Scientist: The target is a PilT protein domain protein from Virgisporangium ochraceum, or possibly one domain of it, and the binder is a nanobody, numbered sequentially along its chain.

Target: MSVLVLDTSAIVAFTQGSVDVGEPIAEVRDSGGTILVPVVCVVEAARTVDAAMLHLLTEHPACELVPLTGNEWPMAATTTLMLGRLDLATSLMAAASRGGFVLTGEPLAYGALGEDVVISLGA

Starting nanobody: QVQLVESGGGLVQPGGSLRLSCAASGFLVLIADMYWVRQAPGKGPEWLSHMRAGSSKKKYTDSVKGRFTISRDNAKNTLYLQMNSLKPDDTAVYYCVANFPALGDVLYWGQGTQVTVSS

The two are predicted to dock like this:
Amino acid sequence: MSVLVLDTSAIVAFTQGSVDVGEPIAEVRDSGGTILVPVVCVVEAARTVDAAMLHLLTEHPACELVPLTGNEWPMAATTTLMLGRLDLATSLMAAASRGGFVLTGEPLAYGALGEDVVISLGA
Amino acid sequence: QVQLVESGGGLVQPGGSLRLSCAASGFLVLIADMYWVRQAPGKGPEWLSHMRAGSSKKKYTDSVKGRFTISRDNAKNTLYLQMNSLKPDDTAVYYCVANFPALGDVLYWGQGTQVTVSS
Repeated sequence: MSVLVLDTSAIVAFTQGSVDVGEPIAEVRDSGGTILVPVVCVVEAARTVDAAMLHLLTEHPACELVPLTGNEWPMAATTTLMLGRLDLATSLMAAASRGGFVLTGEPLAYGALGEDVVISLGA
Repeated sequence: QVQLVESGGGLVQPGGSLRLSCAASGFLVLIADMYWVRQAPGKGPEWLSHMRAGSSKKKYTDSVKGRFTISRDNAKNTLYLQMNSLKPDDTAVYYCVANFPALGDVLYWGQGTQVTVSS
């Protein structure tokens, strides 16, 4: 079973109709896998993307919304210190805990930490 | 908040095997350089093996290469050391260590677990 996490940039690309996101999503669905959508990444995407488009993703039956819960604050804090952004931290946390990969349009933002777990859009 | 807890040590005969575990809390093992270090009585620390943050590559010192295997399970947030073909010289307290080089090489040590290899 495959697990794919959409970070902020992947969410934005999805709402813009990008085939670079659509095709991996379809492949994961077809294999019986799961698409994870971190809530913090949705919140960040909402700064620039219409809520109607975000609802198409978050209400999709193949997608699982992943919250940042209160007891996760120490792990989120340490991961954010290493990455510089909370939204990317929640993506990396979701991928690590579920044994999956992060799909992103900004792979350089993860640096060396993404070597084994980050996939670039269009790759 | 950062904690490392080792387990799996004990008494074993020469040629035997043990599997050490290091459970991490407060950070993802994926984001830290993770090490196994041992210290025998009266000796300095010996840095045995490590996995760098974000990488599956494994490194070993010559004295354990081929006998010990480091591994990381991100979903369990745990680092492991499989120790095979144990020798009396392997008798030591074994520590799990996390290093955060982006934060100025901050080191966190576990409490250690005793391994004793005796015939």

How do they sit together?

Colleague: All the structures and binding effects here are predicted by computation, not measured. The nanobody's CDR1 lies against the target's helices: Gly26 and Phe27 meet Thr78, Leu28 touches Met75, Met93 and Ala96, and Leu30 and Ile31 cover neighbouring, mostly hydrophobic residues. In CDR2, Gly54 and Ser56 hydrogen-bond to Asp116 in a target loop. CDR3 reaches the target's Met82, while framework residues Gln1 and Asn74 touch its Trp73 and Ala96.

Scientist: The first candidate is L30I. The binder's Leu30 rests against the target's Leu92 and Val117. What happens?

Colleague: Predicted affinity is far lower, and the nanobody has no reliable placement. Isoleucine is just as hydrophobic but branches nearer the backbone, so shape may matter here.

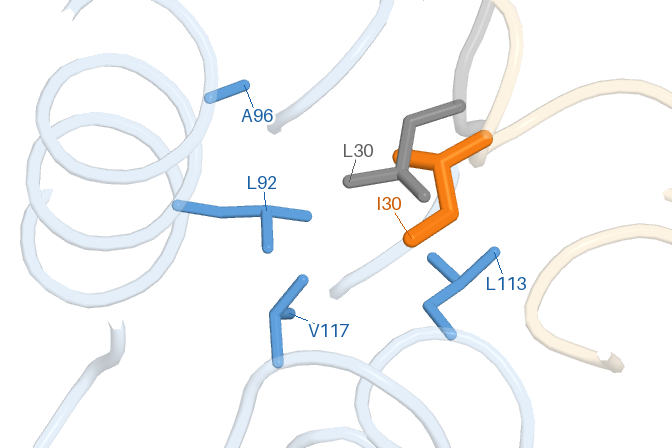
L30I near the target's Leu92 and Val117, with the old side chain gray, the new one orange and target residues blue. Only one of the repeated predictions is pictured each time, with dashes for its possible hydrogen bonds; the description keeps to bonds found in a majority of the models.

Scientist: And S56D? The binder's Ser56 hydrogen-bonds to Asp116 through both backbone and side chain.

Colleague: That is predicted to be deleterious, and the binding arrangement becomes uncertain. Aspartate probably suffers from losing the hydroxyl donor and facing another negative charge.

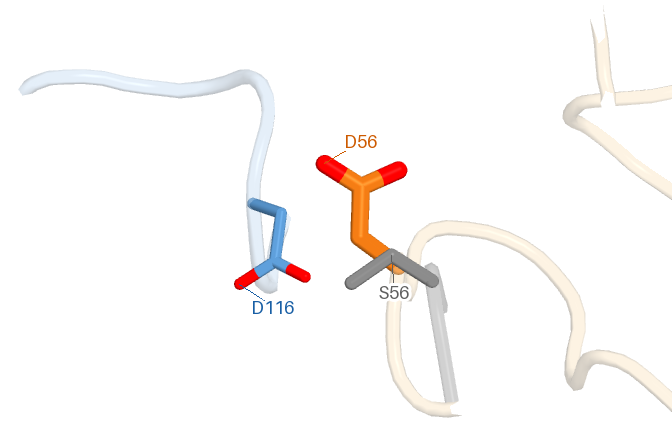
S56D beside the target's Asp116.

Scientist: What about A102V in CDR3, where alanine touches the target's Met82?

Colleague: It is predicted to be neutral, so it isn't kept. Valine still meets Met82, and the binder's Pro101 joins it, but the extra hydrophobic contact apparently adds little.

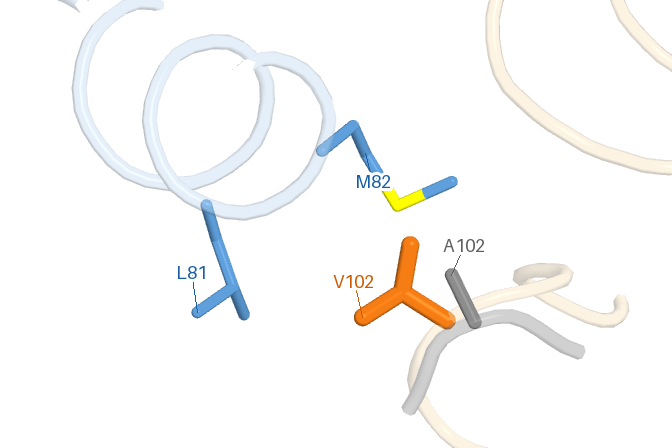
A102V with the target's Leu81 and Met82.

Scientist: K58T changes a CDR2 lysine that has no lasting contact with the target.

Colleague: The modelled interface improves, making this the best design so far. Thr58 makes no steady contact either, but the binder's Lys57 gains a salt bridge to the target's Glu115. The edit may help its neighbour settle into position.

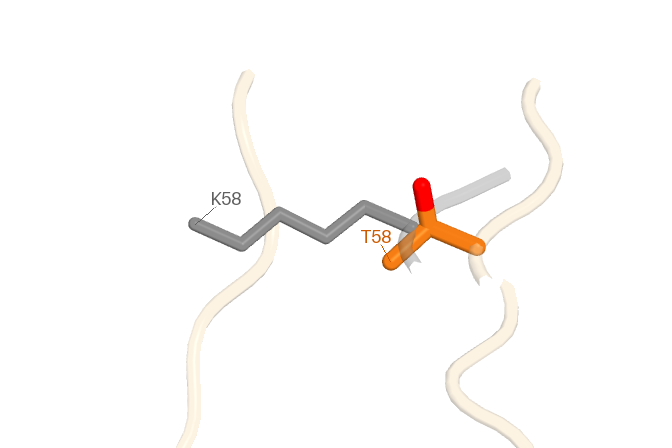
K58T, with no target residue close enough to be drawn.

Scientist: On that design, how does A102K fare, replacing the alanine against Met82?

Colleague: Predicted affinity is higher, and the edit joins K58T. Lys102 lies against Met82 and hydrogen-bonds to its backbone. A long carbon chain with a polar tip can do both, which may be its advantage over alanine and valine.

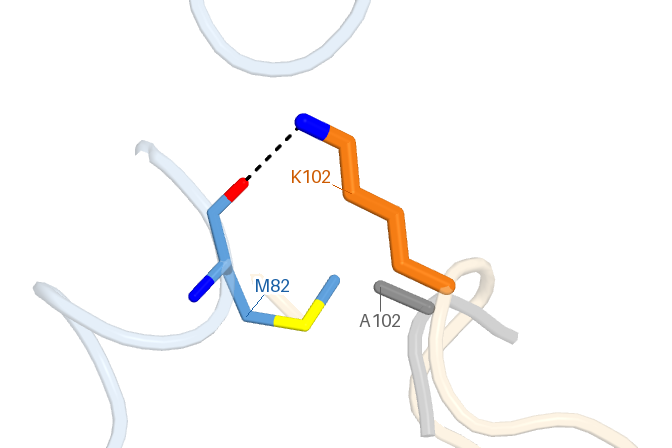
A102K beside the target's Met82.

Scientist: Next is R52S, at a CDR2 arginine with no stable target contact.

Colleague: The modelled interface is about as good as before, so arginine stays. Serine doesn't engage the target either, which probably explains the indifference.

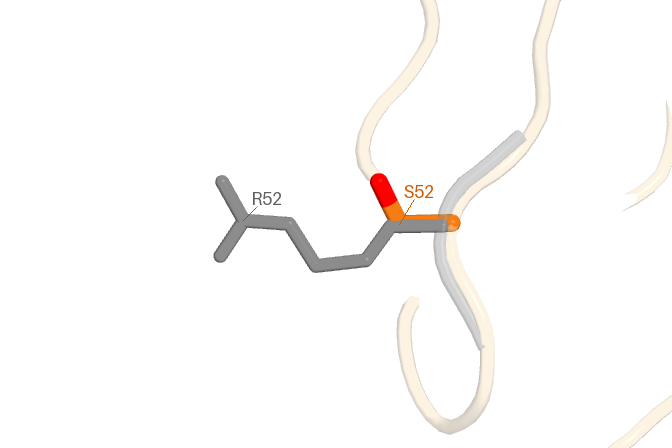
R52S, with no target residue near enough to appear.

Scientist: The binder's Ser55 sits against Glu115. What does S55Y do?

Colleague: The modelled interface deteriorates sharply. Tyrosine touches the target's Ala112 as well as Glu115, and the binder's Ile31 reaches Leu113, but Lys57 loses its salt bridge. The ring may crowd this polar edge.

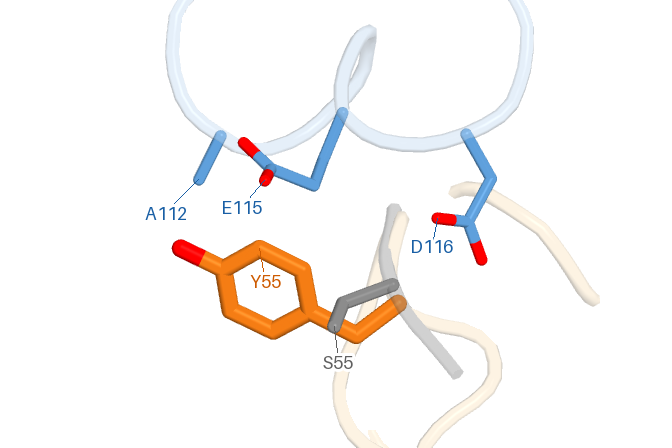
S55Y with the target's Ala112, Glu115 and Asp116.

Scientist: Now L28Y, S56N, F100W and K102L together. Leu28 touches Met75, Met93 and Ala96, Ser56 bonds to Asp116, and Phe100 and Lys102 meet Met82.

Colleague: The set is predicted to be strongly deleterious, leaving no trustworthy model of the complex. Larger rings might not fit, and leucine cannot make lysine's side-chain hydrogen bond, but no single edit can be blamed.

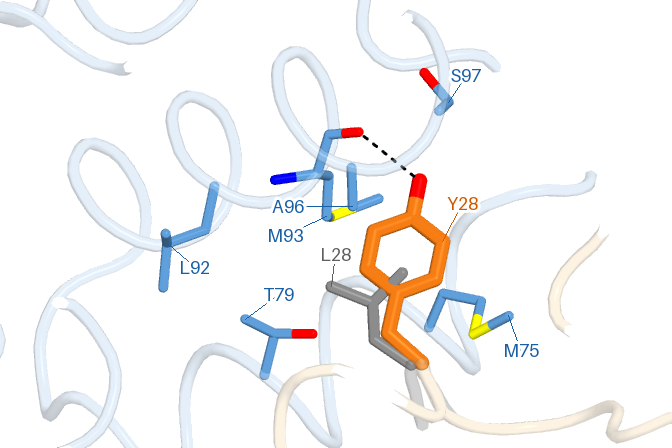
L28Y amid target residues including Met75, Met93 and Ala96.

Scientist: What about G54R? That glycine's backbone bonds to the backbones of the target's Glu115 and Asp116.

Colleague: Predicted affinity is much lower. Arg54 bonds to the backbone of Ala112 instead and touches Leu113, as does the binder's Leu30. Meanwhile Ser56 loses a hydrogen bond to Asp116, Leu28 leaves Ala96, and Leu30 leaves Val117. Making room for a side chain seems to shift both binder loops.

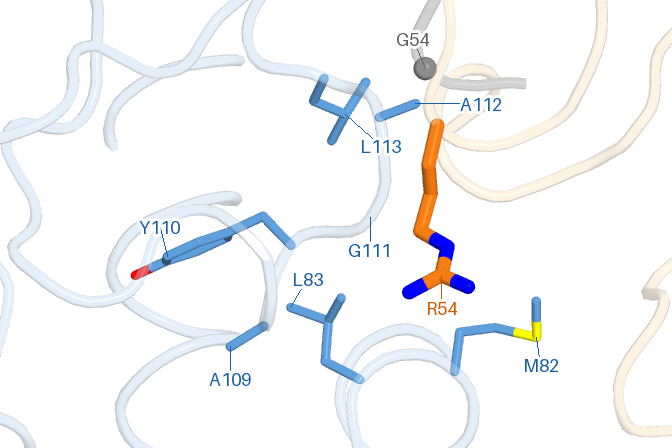
G54R near target residues including Ala112 and Leu113.

Scientist: Another candidate combines V29I, I31V, G54A and K102P. Val29 has no steady contact, Ile31 touches Thr78, Thr79 and Met82, Gly54 pairs with the target's backbone, and Lys102 holds Met82.

Colleague: Together they are predicted to be highly deleterious, and no dependable placement emerges. Alanine could obstruct the close approach glycine allows, though the edits' effects can't be separated.

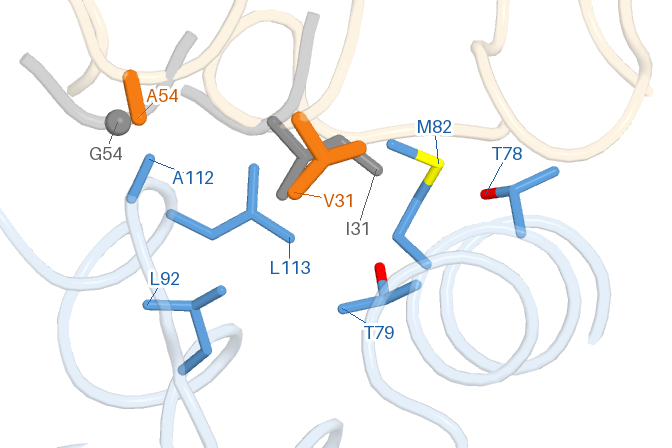
I31V and G54A with target residues including Thr78, Thr79, Met82 and Leu113.

Scientist: L30I comes up again, now alongside Thr58 and Lys102. The leucine still touches Leu92 and Val117.

Colleague: Once more, predicted affinity is far lower. Isoleucine keeps Val117 but misses Leu92. The binder's framework also loses contacts present in the best design so far: Arg72's salt bridge to Asp116 and Ala75's backbone bond to Ala96. A local mismatch may therefore unseat a wider surface.

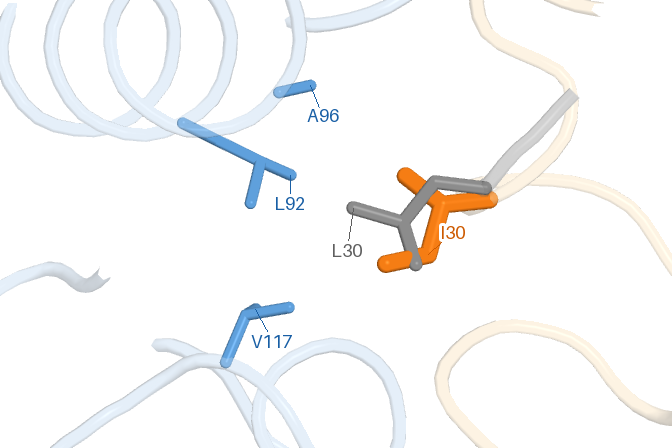
L30I with the target's Leu92, Ala96 and Val117.

Scientist: And L30F, putting a ring where that leucine meets Leu92 and Val117?

Colleague: The modelled interface deteriorates greatly. Phenylalanine keeps both partners and Ile31 gains Leu113, yet the same framework bonds disappear, along with Pro101's contact with Met82. The site seems to need leucine's particular size and shape.

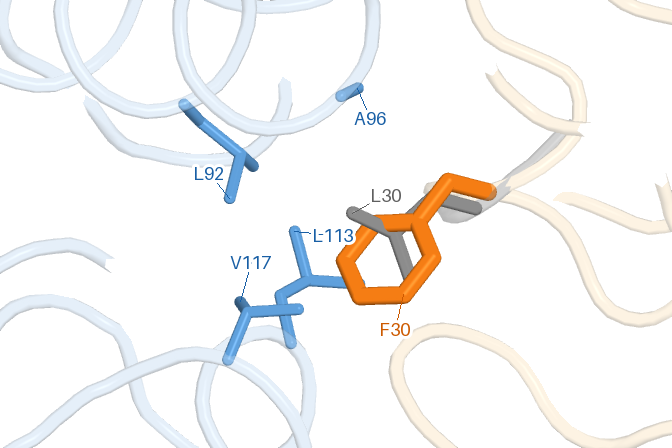
L30F among the target's Leu92, Ala96, Leu113 and Val117.

Scientist: What of R52S, N99G, P101V and L107K together? Of the old residues, only Pro101 steadily touches the target, at Met82.

Colleague: The combination is predicted to be beneficial and becomes the best design so far. Val101 only grazes Met82, the other new residues make no lasting contact, and Lys102 loses its hydrogen bond, so the contacts don't explain the gain. R52S alone looks neutral. The CDR3 edits might alter that loop's shape, but none can be credited individually.

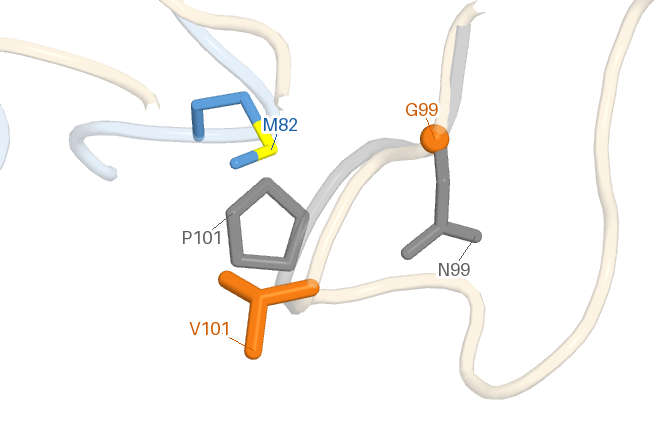
P101V and N99G with the target's Met82.

Scientist: On that design, what does F27L do? Phe27 leans on the target's Thr78.

Colleague: Predicted affinity is lower. Leu27 just brushes Met75 and Thr78, while Leu28 loses Ala96 and Leu30 loses Leu92. The ring may brace CDR1 so that its neighbours reach their partners.

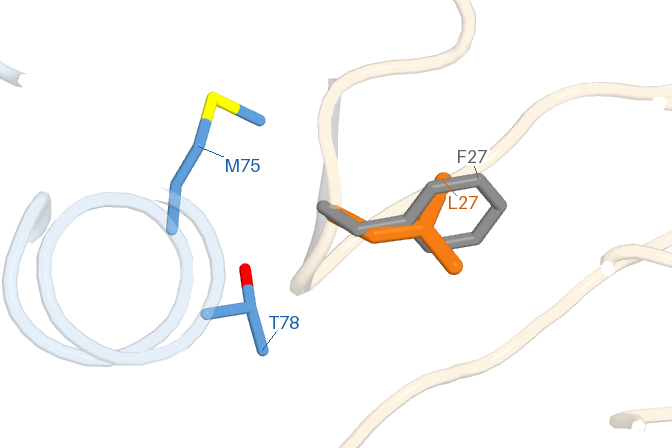
F27L beside the target's Met75 and Thr78.

Scientist: Then there is I31V, S52R, G54A and V106L. Ile31 touches Thr78, Thr79 and Met82, Gly54 bonds to Asp116's backbone, and Ser52 and Val106 have no steady partners.

Colleague: The modelled interface deteriorates severely, with no credible arrangement of the complex. I31V and G54A also appear in the earlier set with K102P, which makes them suspects, but neither is tried alone.

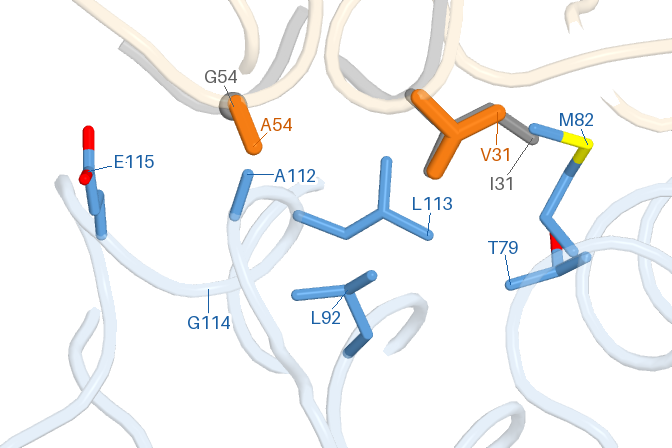
I31V and G54A with target residues including Thr79, Met82, Leu113 and Glu115.

Scientist: Which design is best overall?

Colleague: The one carrying R52S, K58T, N99G, P101V, A102K and L107K. Its predicted affinity is far higher than the starting design's, with moderate confidence in the modelled interface.

Final nanobody: QVQLVESGGGLVQPGGSLRLSCAASGFLVLIADMYWVRQAPGKGPEWLSHMSAGSSKTKYTDSVKGRFTISRDNAKNTLYLQMNSLKPDDTAVYYCVAGFVKLGDVKYWGQGTQVTVSS

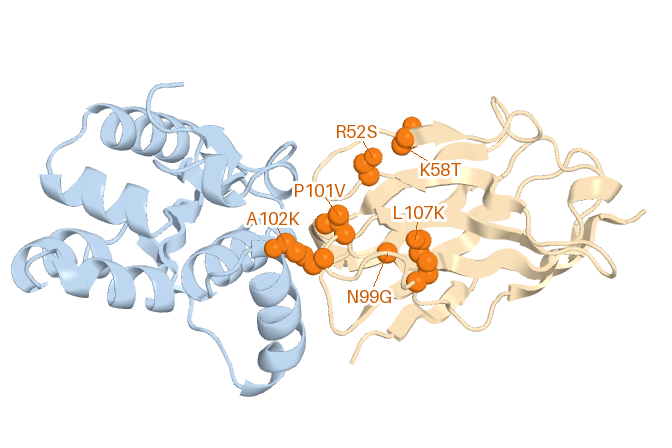
The final complex, with the target pale blue, the binder pale orange and side chains that differ from the start as orange spheres.

Scientist: So what does this target want from a binder?

Colleague: The predictions favor a closely fitted hydrophobic CDR1: aromatic Phe27 against the target's Thr78, Leu28 against Met75, Met93 and Ala96, leucine specifically at position 30 against Leu92 and Val117, and Ile31 over Thr78, Thr79 and Met82. In CDR2 they favor small residues along Glu115 and Asp116, with Gly54 pairing backbone to backbone, Ser55 beside it and Ser56 offering a hydroxyl.

The binder's Arg72 supplies a positive partner for Asp116, and its Asn74 and Ala75 meet Ala96. In CDR3, Phe100 and the long chain of Lys102 cover the target's Met82, while Leu103 touches Leu81.

They argue against bulk at binder positions 54 and 55, negative charge at 56, isoleucine or phenylalanine at 30, and trading the ring at 27 for leucine. The predicted gains come from leaving the CDR1 and CDR2 contact residues intact and editing around them and in CDR3.